A nanobody against an Actinomycetes carrier domain-containing protein

A phenylalanine sat at the middle of the site, on a helix with greasy side chains toward one end and acidic ones toward the other. The target was a carrier domain-containing protein from Actinomycetes, and the binder was a nanobody of 119 residues. Computation, not measurement, supplied every structure and decided whether a change strengthened, weakened or preserved binding.

Target sequence: MTTPDPELVAVLRRHLPELAEDTPIAEDTPLAELGLDSMRAVDLLFDIEDTFGVVLPDEALRADTFTSPAGLRAALDRARSGVSG

Starting nanobody: QVQLVESGGGLVQAGGTLKLSCAASGSLSDDARGAWYRQAPGKQRELVASIISADIIFYADSVKGRFTISKDNAENTLYLRMNSLKPEDTAVYYCKAIERYDHYSLSYWGQGTQVTVSS

The two are predicted to dock like this:
């Protein structure tokens, strides 16, 4: 696991249409400051599940999951590791 | 493969009520998620309502208090009840279902149903 996943950044940008393409997204940037509201967060959740082939818990939308890219990465990592031998 | 078939659209006068149905051709699991989107002429498609779980439901501000999303697991059907309809609700309405499996999900879309609200 290394620096920000380019696929995750690409998904994020699809749901932040006001954000300029050359504006960097830092791991701890509050996504609300970039234009993510509650309805966009629902669309983003659906897109993440489709893109990464994971299942996020229903509680993801009520927790800090969508506060920053770091929160999303942590949730994604948990979803991937929930299938443990 | 799950196919979604929408029904219940049509022409209605302002102030009226419609109930949209989205019937799945096969069984959807009880934890499948549902959503309704709409696309008005000249506008981008927008999420109108979603049911993440029985306790987690979201509505767009423009329809809050007027529209109700629900799911009947026994009937494998997603509903959108639309009350107090306004001309600005005129759009093609699309249902979406998200079936969740062990460690992946699949999204299914309906073909859309036209809702036209006359003043």
């Amino acid at each position: 696991m290394t620096t920000p996943d380019p696929e995750l950044v690409a998904v994020l940008r699809r749901h932040l249409p006001e954000l300029a393409e050359d504006t960097p997204i830092a791991e701890d940037t509050p996504l609300a400051e970039l234009g993510l509201d509650s309805m966009r967060a629902v669309d983003l959740l659906f897109d993440i599940e489709d893109t990464f082939g994971v299942v996020l818990p229903d509680e993801a939308l009520r927790a800090d999951t969508f506060t920053s890219p770091a929160g999303l990465r942590a949730a994604l990592d948990r979803a991937r590791s929930g299938v443990s031998g | 493969q799950v196919q979604l078939v929408e029904s219940g659209g049509g022409l209605v006068q302002a102030g009226g009520t419609l109930k949209l149905s989205c019937a799945a051709s096969g069984s959807l699991s009880d934890d499948a998620r549902g959503a309704w989107y709409r696309q008005a002429p000249g506008k981008q498609r927008e999420l109108v309502a979603s049911i993440i779980s029985a306790d987690i439901i979201f509505y767009a501000d423009s329809v809050k208090g007027r529209f109700t999303i629900s799911k009947d697991n026994a009937e494998n059907t997603l509903y959108l009840r639309m009350n107090s309809l306004k001309p600005e609700d005129t759009a093609v309405y699309y249902c979406k279902a998200i079936e969740r499996y062990d460690h992946y999900s699949l999204s299914y879309w309906g073909q859309g149903t036209q809702v036209t609200v006359s003043s």

Residues were numbered sequentially along each chain, not by an antibody scheme. The phenylalanine was the target's Phe46, with Met39 and Val42 on one side and Glu49 and Asp50 on the other, followed by a loop containing Val55. Every change was made in the nanobody, starting from the best design so far.

The first candidate was Arg33→Gly, in CDR1, and the predicted outcome against the starting design was a loss. The arginine had formed salt bridges with the target's Glu49 and Asp58 and a hydrogen bond to the backbone of its Leu56. Glycine has no side chain to do any of this, and the candidate could not be placed reliably on the target.

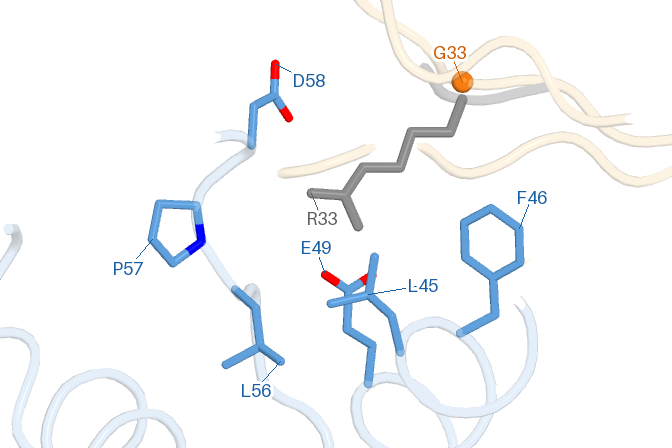
Arg33→Gly near the target's Glu49, Leu56 and Asp58, with the old side chain in gray, the new one in orange and target residues in blue. Dashes in these pictures mark polar contacts in a single prediction; the text goes by what most predictions agree on, which may be fewer bonds.

The Tyr104→Met candidate, in CDR3, showed essentially unchanged predicted binding and was set aside. Tyrosine had only grazed the target's Gly53, Val54 and Val55, and methionine grazed Gly53 and Val55. So peripheral a residue probably had little to lose.

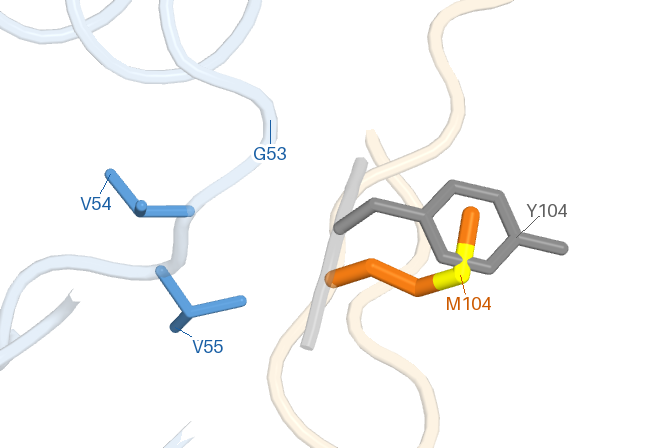
Tyr104→Met beside the target's Gly53, Val54 and Val55.

For Ser53→Gly, in CDR2, the takeaway was that modelled binding held steady, and serine stayed. It had rested against the target's Asp58, which glycine only brushed, so that contact seemed to be worth little.

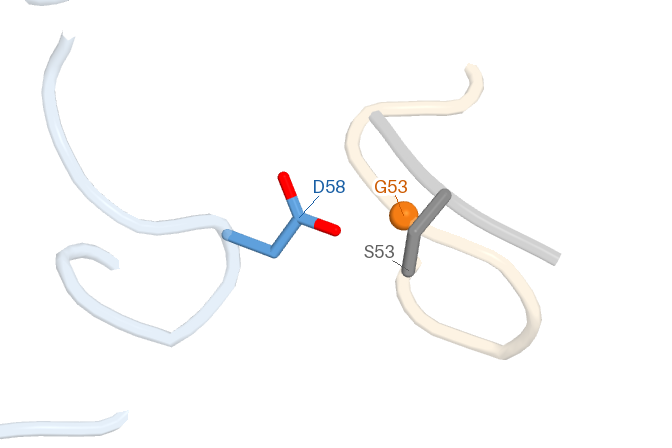
Ser53→Gly beside the target's Asp58.

The computed outcome for Ala35→Glu, in CDR1, was a large loss. Alanine had lain just within reach of the target's Phe46, and with glutamate no dependable complex emerged. A longer, charged side chain probably found neither room nor a partner beside the aromatic ring.

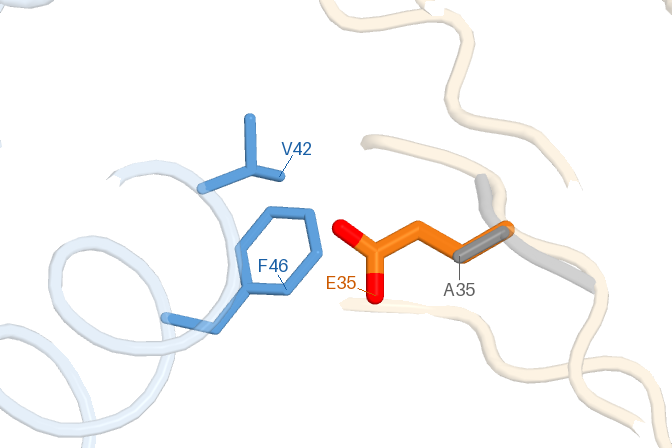
Ala35→Glu near the target's Val42 and Phe46, with the variant laid onto the earlier design's pose.

The candidate combining Ser53→Thr, Ile56→Leu and Tyr104→Arg showed improved predicted binding and became the best design so far. Thr53 kept serine's contact with the target's Asp58, and Arg104 remained at the fringe. At position 56, isoleucine had touched the target's Asp58 and Arg62, whereas leucine met Leu61 and Arg62. Pairing two leucines made chemical sense, but the gain could not be assigned to any one of the three changes.

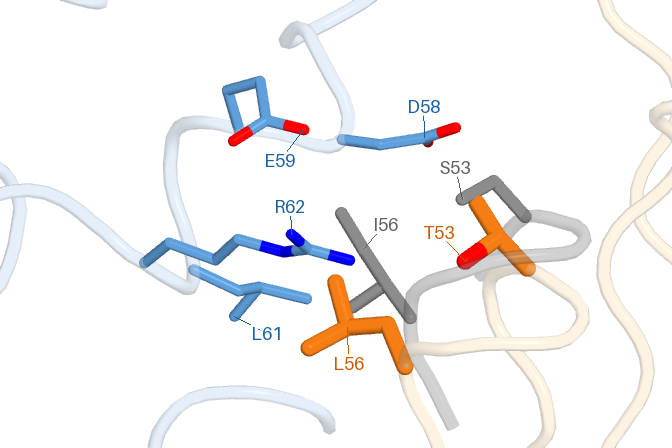
Ile56→Leu and Ser53→Thr near the target's Asp58, Leu61 and Arg62.

With Leu56→Phe, modelled binding deteriorated sharply. The nanobody's leucine had fitted against the target's Leu61 and Arg62, but the phenylalanine version had no convincing binding position. Both residues are hydrophobic, so the likely trouble was the ring's size and rigidity.

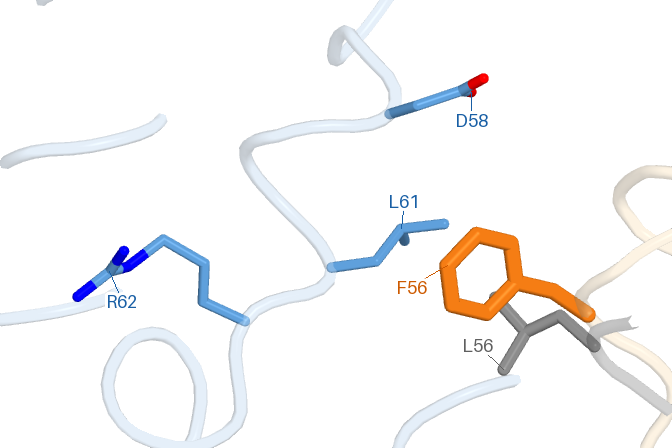
Leu56→Phe near the target's Asp58, Leu61 and Arg62.

Against the best design so far, Arg33→Ile was a large predicted loss, and its placement was uncertain. Isoleucine restored some of the bulk that glycine lacked, but it could neither pair with the target's Glu49 and Asp58 nor donate a side-chain hydrogen bond. Filling space was apparently not enough.

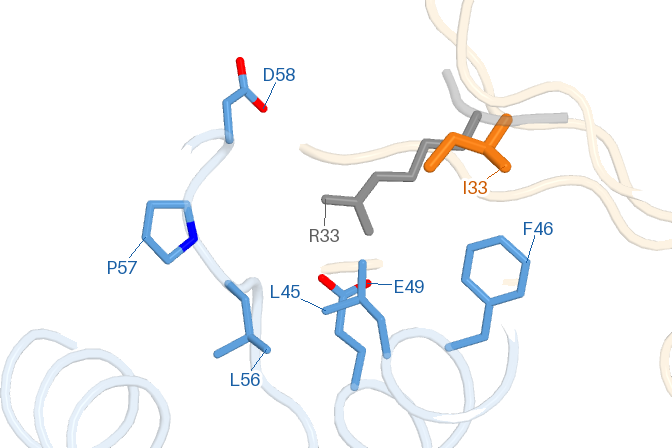
Arg33→Ile near the target's Phe46, Glu49, Leu56 and Asp58.

The Leu56→Ala candidate showed reduced computed binding. Alanine made no lasting contact where leucine had reached the target's Leu61 and Arg62, and the nanobody's Ile52 also lost touch with Asp58. Together with the phenylalanine result, this suggested that the position needed a side chain of middling size.

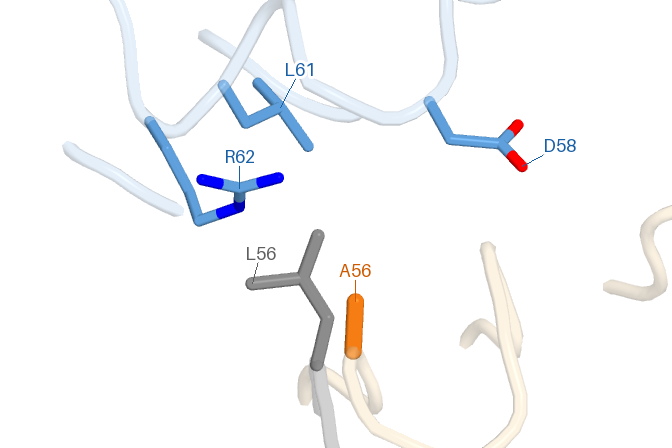
Leu56→Ala near the target's Asp58, Leu61 and Arg62.

When Arg33→Lys came with the CDR3 changes Arg100→Ser and Ser105→Thr, predicted binding deteriorated. Lysine kept the salt bridge to the target's Glu49 but lost Asp58 and the backbone hydrogen bond, a reminder that its single amino group cannot bridge partners as arginine's broad tip can. Ser100 still touched Val55 but no longer paired with Asp58. Thr105 kept its contact with Glu49 and added a hydrogen bond to that residue's backbone and a contact with Val55. The lysine was a plausible cause, though it was not tested alone.

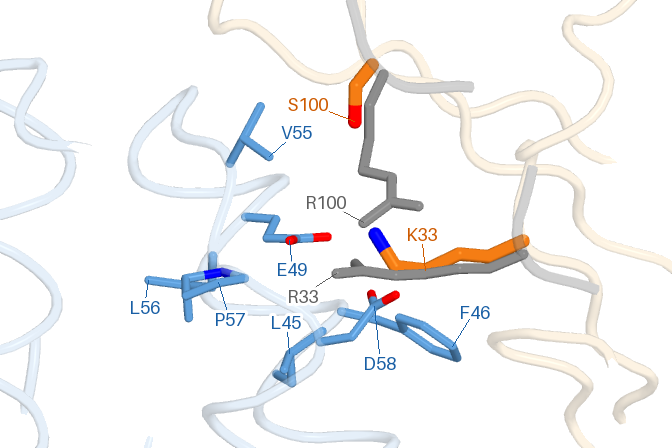
Arg33→Lys and Arg100→Ser near the target's Glu49, Val55, Leu56 and Asp58.

The modelled outcome for Ser50→Met, in CDR2, was a heavy loss, with no trustworthy arrangement of the two proteins. Serine had sat against the target's Phe46. Methionine often suits aromatic neighbors, but here there was probably too little space for it.

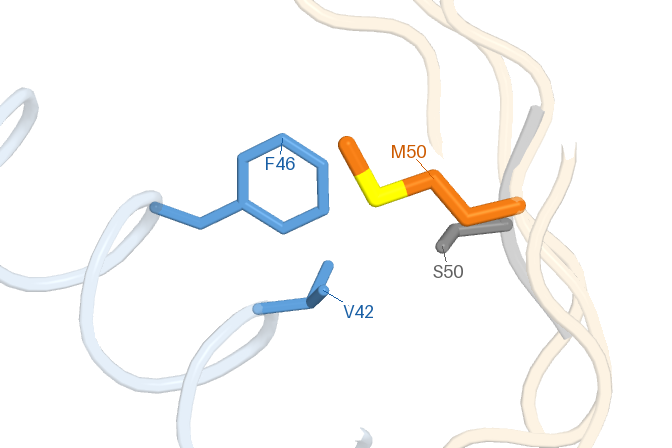
Ser50→Met near the target's Val42 and Phe46.

The Arg100→Tyr candidate showed weaker predicted binding. Arginine had lain against the target's Val55 and paired with Asp58. Tyrosine kept Val55 and traded the salt bridge for contact and a hydrogen bond with Glu49. These contacts alone did not explain the decline.

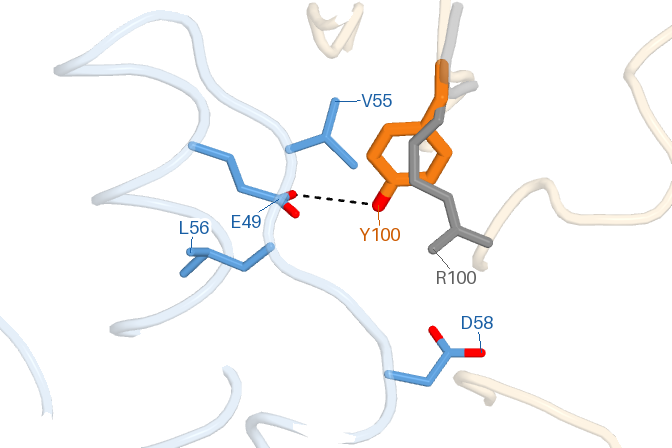
Arg100→Tyr near the target's Glu49, Val55 and Asp58.

For Tyr101→Arg, in CDR3, computed binding held steady. Neither residue engaged the target consistently. Elsewhere the nanobody's Tyr37 gained contact with the target's Asp43 and its Ser105 hydrogen-bonded to Glu49, without evident benefit, and the change was not kept.

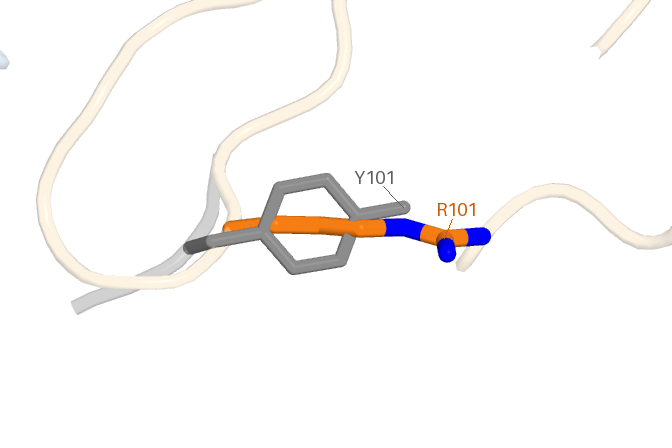
Tyr101→Arg, with no target residue close enough to be drawn.

The predicted outcome for Arg100→Glu was a gain, making this the best design so far. That was surprising beside an acidic surface, since glutamate gave up the salt bridge to the target's Asp58 and kept only the Val55 contact. The surrounding interface also shifted. The nanobody's Arg33 and Ala35 settled against Phe46, and its Ser105 hydrogen-bonded to the backbone of Glu49, while its Ile52, Leu56 and Phe58 lost contact with the target's Asp58, Arg62 and Met39, respectively. The benefit may have come from this reseating around Phe46.

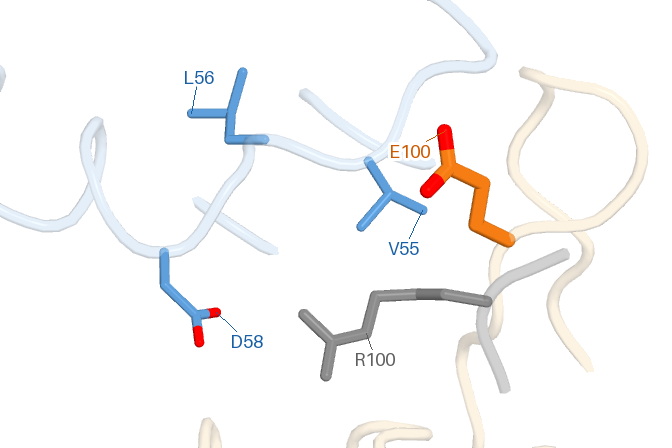
Arg100→Glu near the target's Val55, Leu56 and Asp58.

The candidate carrying Arg33→Tyr, Glu100→Leu and Arg104→Tyr showed greatly reduced modelled binding and could not be positioned with confidence. Arg33 had been holding the target's Phe46, Glu49 and Leu56 backbone, whereas Glu100 had touched Val55 and Arg104 had merely skimmed Gly53. The earlier results pointed toward the loss of Arg33, although the other changes could have contributed.

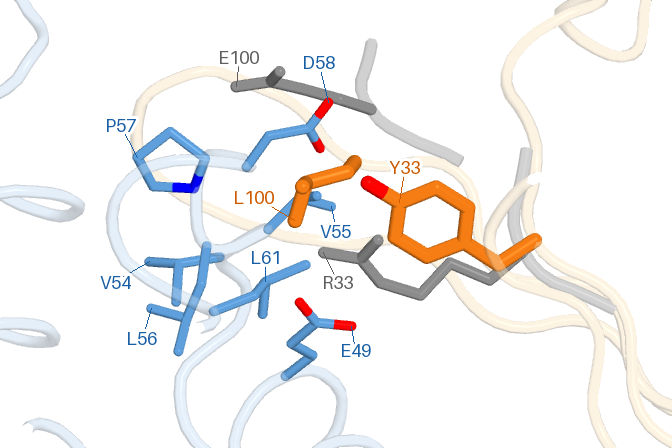
Arg33→Tyr and Glu100→Leu near the target's Glu49, Val55 and Leu56, with the variant laid onto the earlier design's pose.

With Ser50→Ile, predicted binding fell steeply, and no reliable complex was found. A branched side chain fared no better than flexible methionine in replacing serine against the target's Phe46. Both results suggested a tight space suited to a small residue.

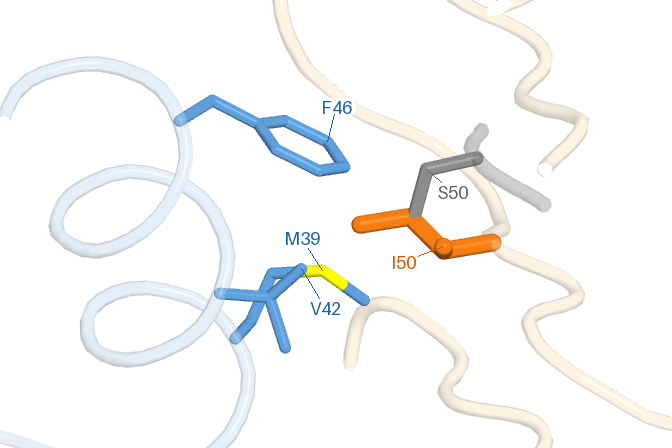
Ser50→Ile near the target's Met39, Val42 and Phe46.

The computed outcome for Arg104→His, Ser105→Gly and Ser107→Lys together, all in CDR3, was a large loss that left the binding position unresolved. Arg104 had hardly been involved, but Ser105 had nestled against the target's Gly53 and Val54 and hydrogen-bonded to the backbones of both and of Glu49. Ser107 had hydrogen-bonded to Asp50. Removing these short hydroxyl side chains may have loosened CDR3, even though lysine could in principle pair with aspartate, but the individual effects were not separated.

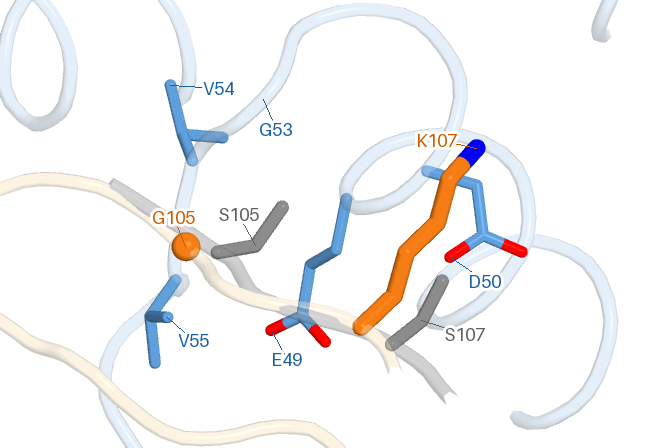
Ser105→Gly and Ser107→Lys near the target's Glu49, Asp50, Gly53 and Val54.

The Ile98→Leu candidate, in CDR3, showed stronger predicted binding and became the best design so far. Isoleucine had touched the target's Phe46, and leucine reached both Phe46 and Glu49. The two are the same size, but leucine branches farther from the backbone, which perhaps fitted the helix better. The gain came even though the nanobody's Ser50 lost contact with Phe46 and its Ser105 lost the hydrogen bond to Val54.

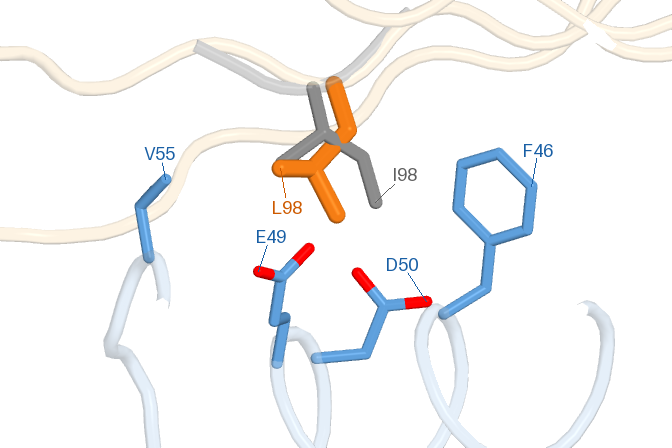
Ile98→Leu near the target's Phe46, Glu49, Asp50 and Val55.

For Ile52→Gln, in CDR2, the takeaway was that modelled binding deteriorated badly. Isoleucine had covered the target's Val42, Leu45 and Phe46, whereas glutamine touched only Leu61. New contacts from the nanobody's Phe58 to Leu61 and its Ser105 to Glu49 did not compensate. A polar amide was presumably a poor match for this hydrophobic patch.

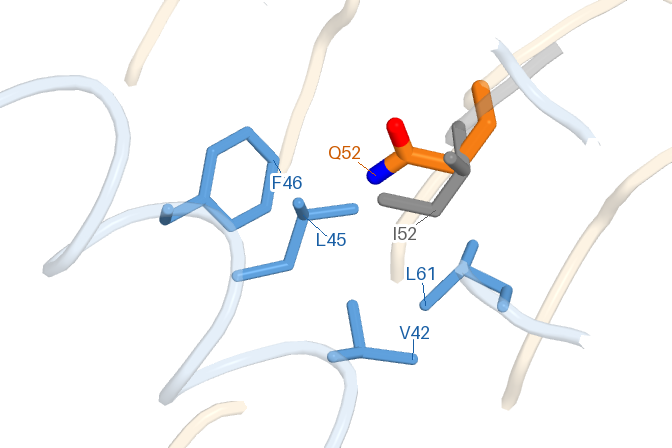
Ile52→Gln near the target's Val42, Leu45, Phe46 and Leu61.

The best design overall was therefore the Ile98→Leu candidate, which also carried Ser53→Thr, Ile56→Leu, Arg100→Glu and Tyr104→Arg. It was predicted to bind far better than the starting nanobody, with a confidently modelled interface.

Final nanobody: QVQLVESGGGLVQAGGTLKLSCAASGSLSDDARGAWYRQAPGKQRELVASIITADLIFYADSVKGRFTISKDNAENTLYLRMNSLKPEDTAVYYCKALEEYDHRSLSYWGQGTQVTVSS

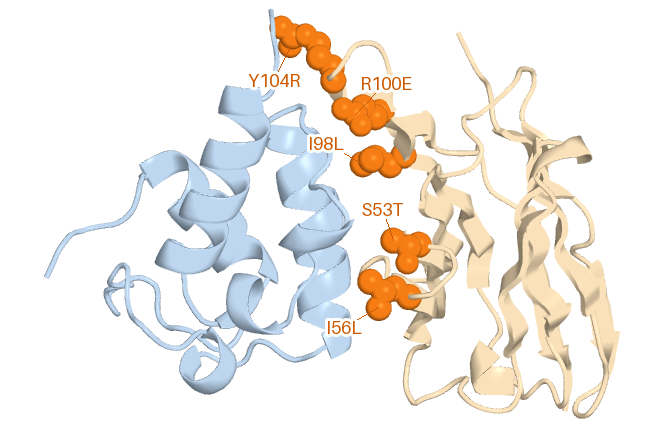
The whole final complex, with the target in pale blue, the nanobody in pale orange and side chains that differ from the start as orange spheres.

The predictions favored a close, largely hydrophobic fit around the target's Phe46. On the nanobody, that meant Ile52 across the target's Val42, Leu45 and Phe46, Leu98 against Phe46 and Glu49, and small residues at positions 35 and 50. They also favored a medium aliphatic side chain at position 56, facing the target's Leu61. The nanobody's Leu47 and Phe58 added further cover over Val42, though neither was varied.

Among polar contacts, the predictions most clearly favored the nanobody's Arg33, which touched Phe46, paired with Glu49 and hydrogen-bonded to the backbone of the target's Leu56. Its Ser105 held the target's backbone at Glu49 and Gly53, its Lys96 and Ser107 engaged Asp50, and its Tyr37 bonded to Asp43, although none of these was tested alone. Positions 53, 101 and 104 appeared tolerant, and position 100 did best with glutamate, so an acidic target did not call for positive charge everywhere. The changes to avoid, by these predictions, were replacing Arg33, crowding Phe46 from positions 35 or 50, putting a polar residue at 52, and making 56 much larger or smaller.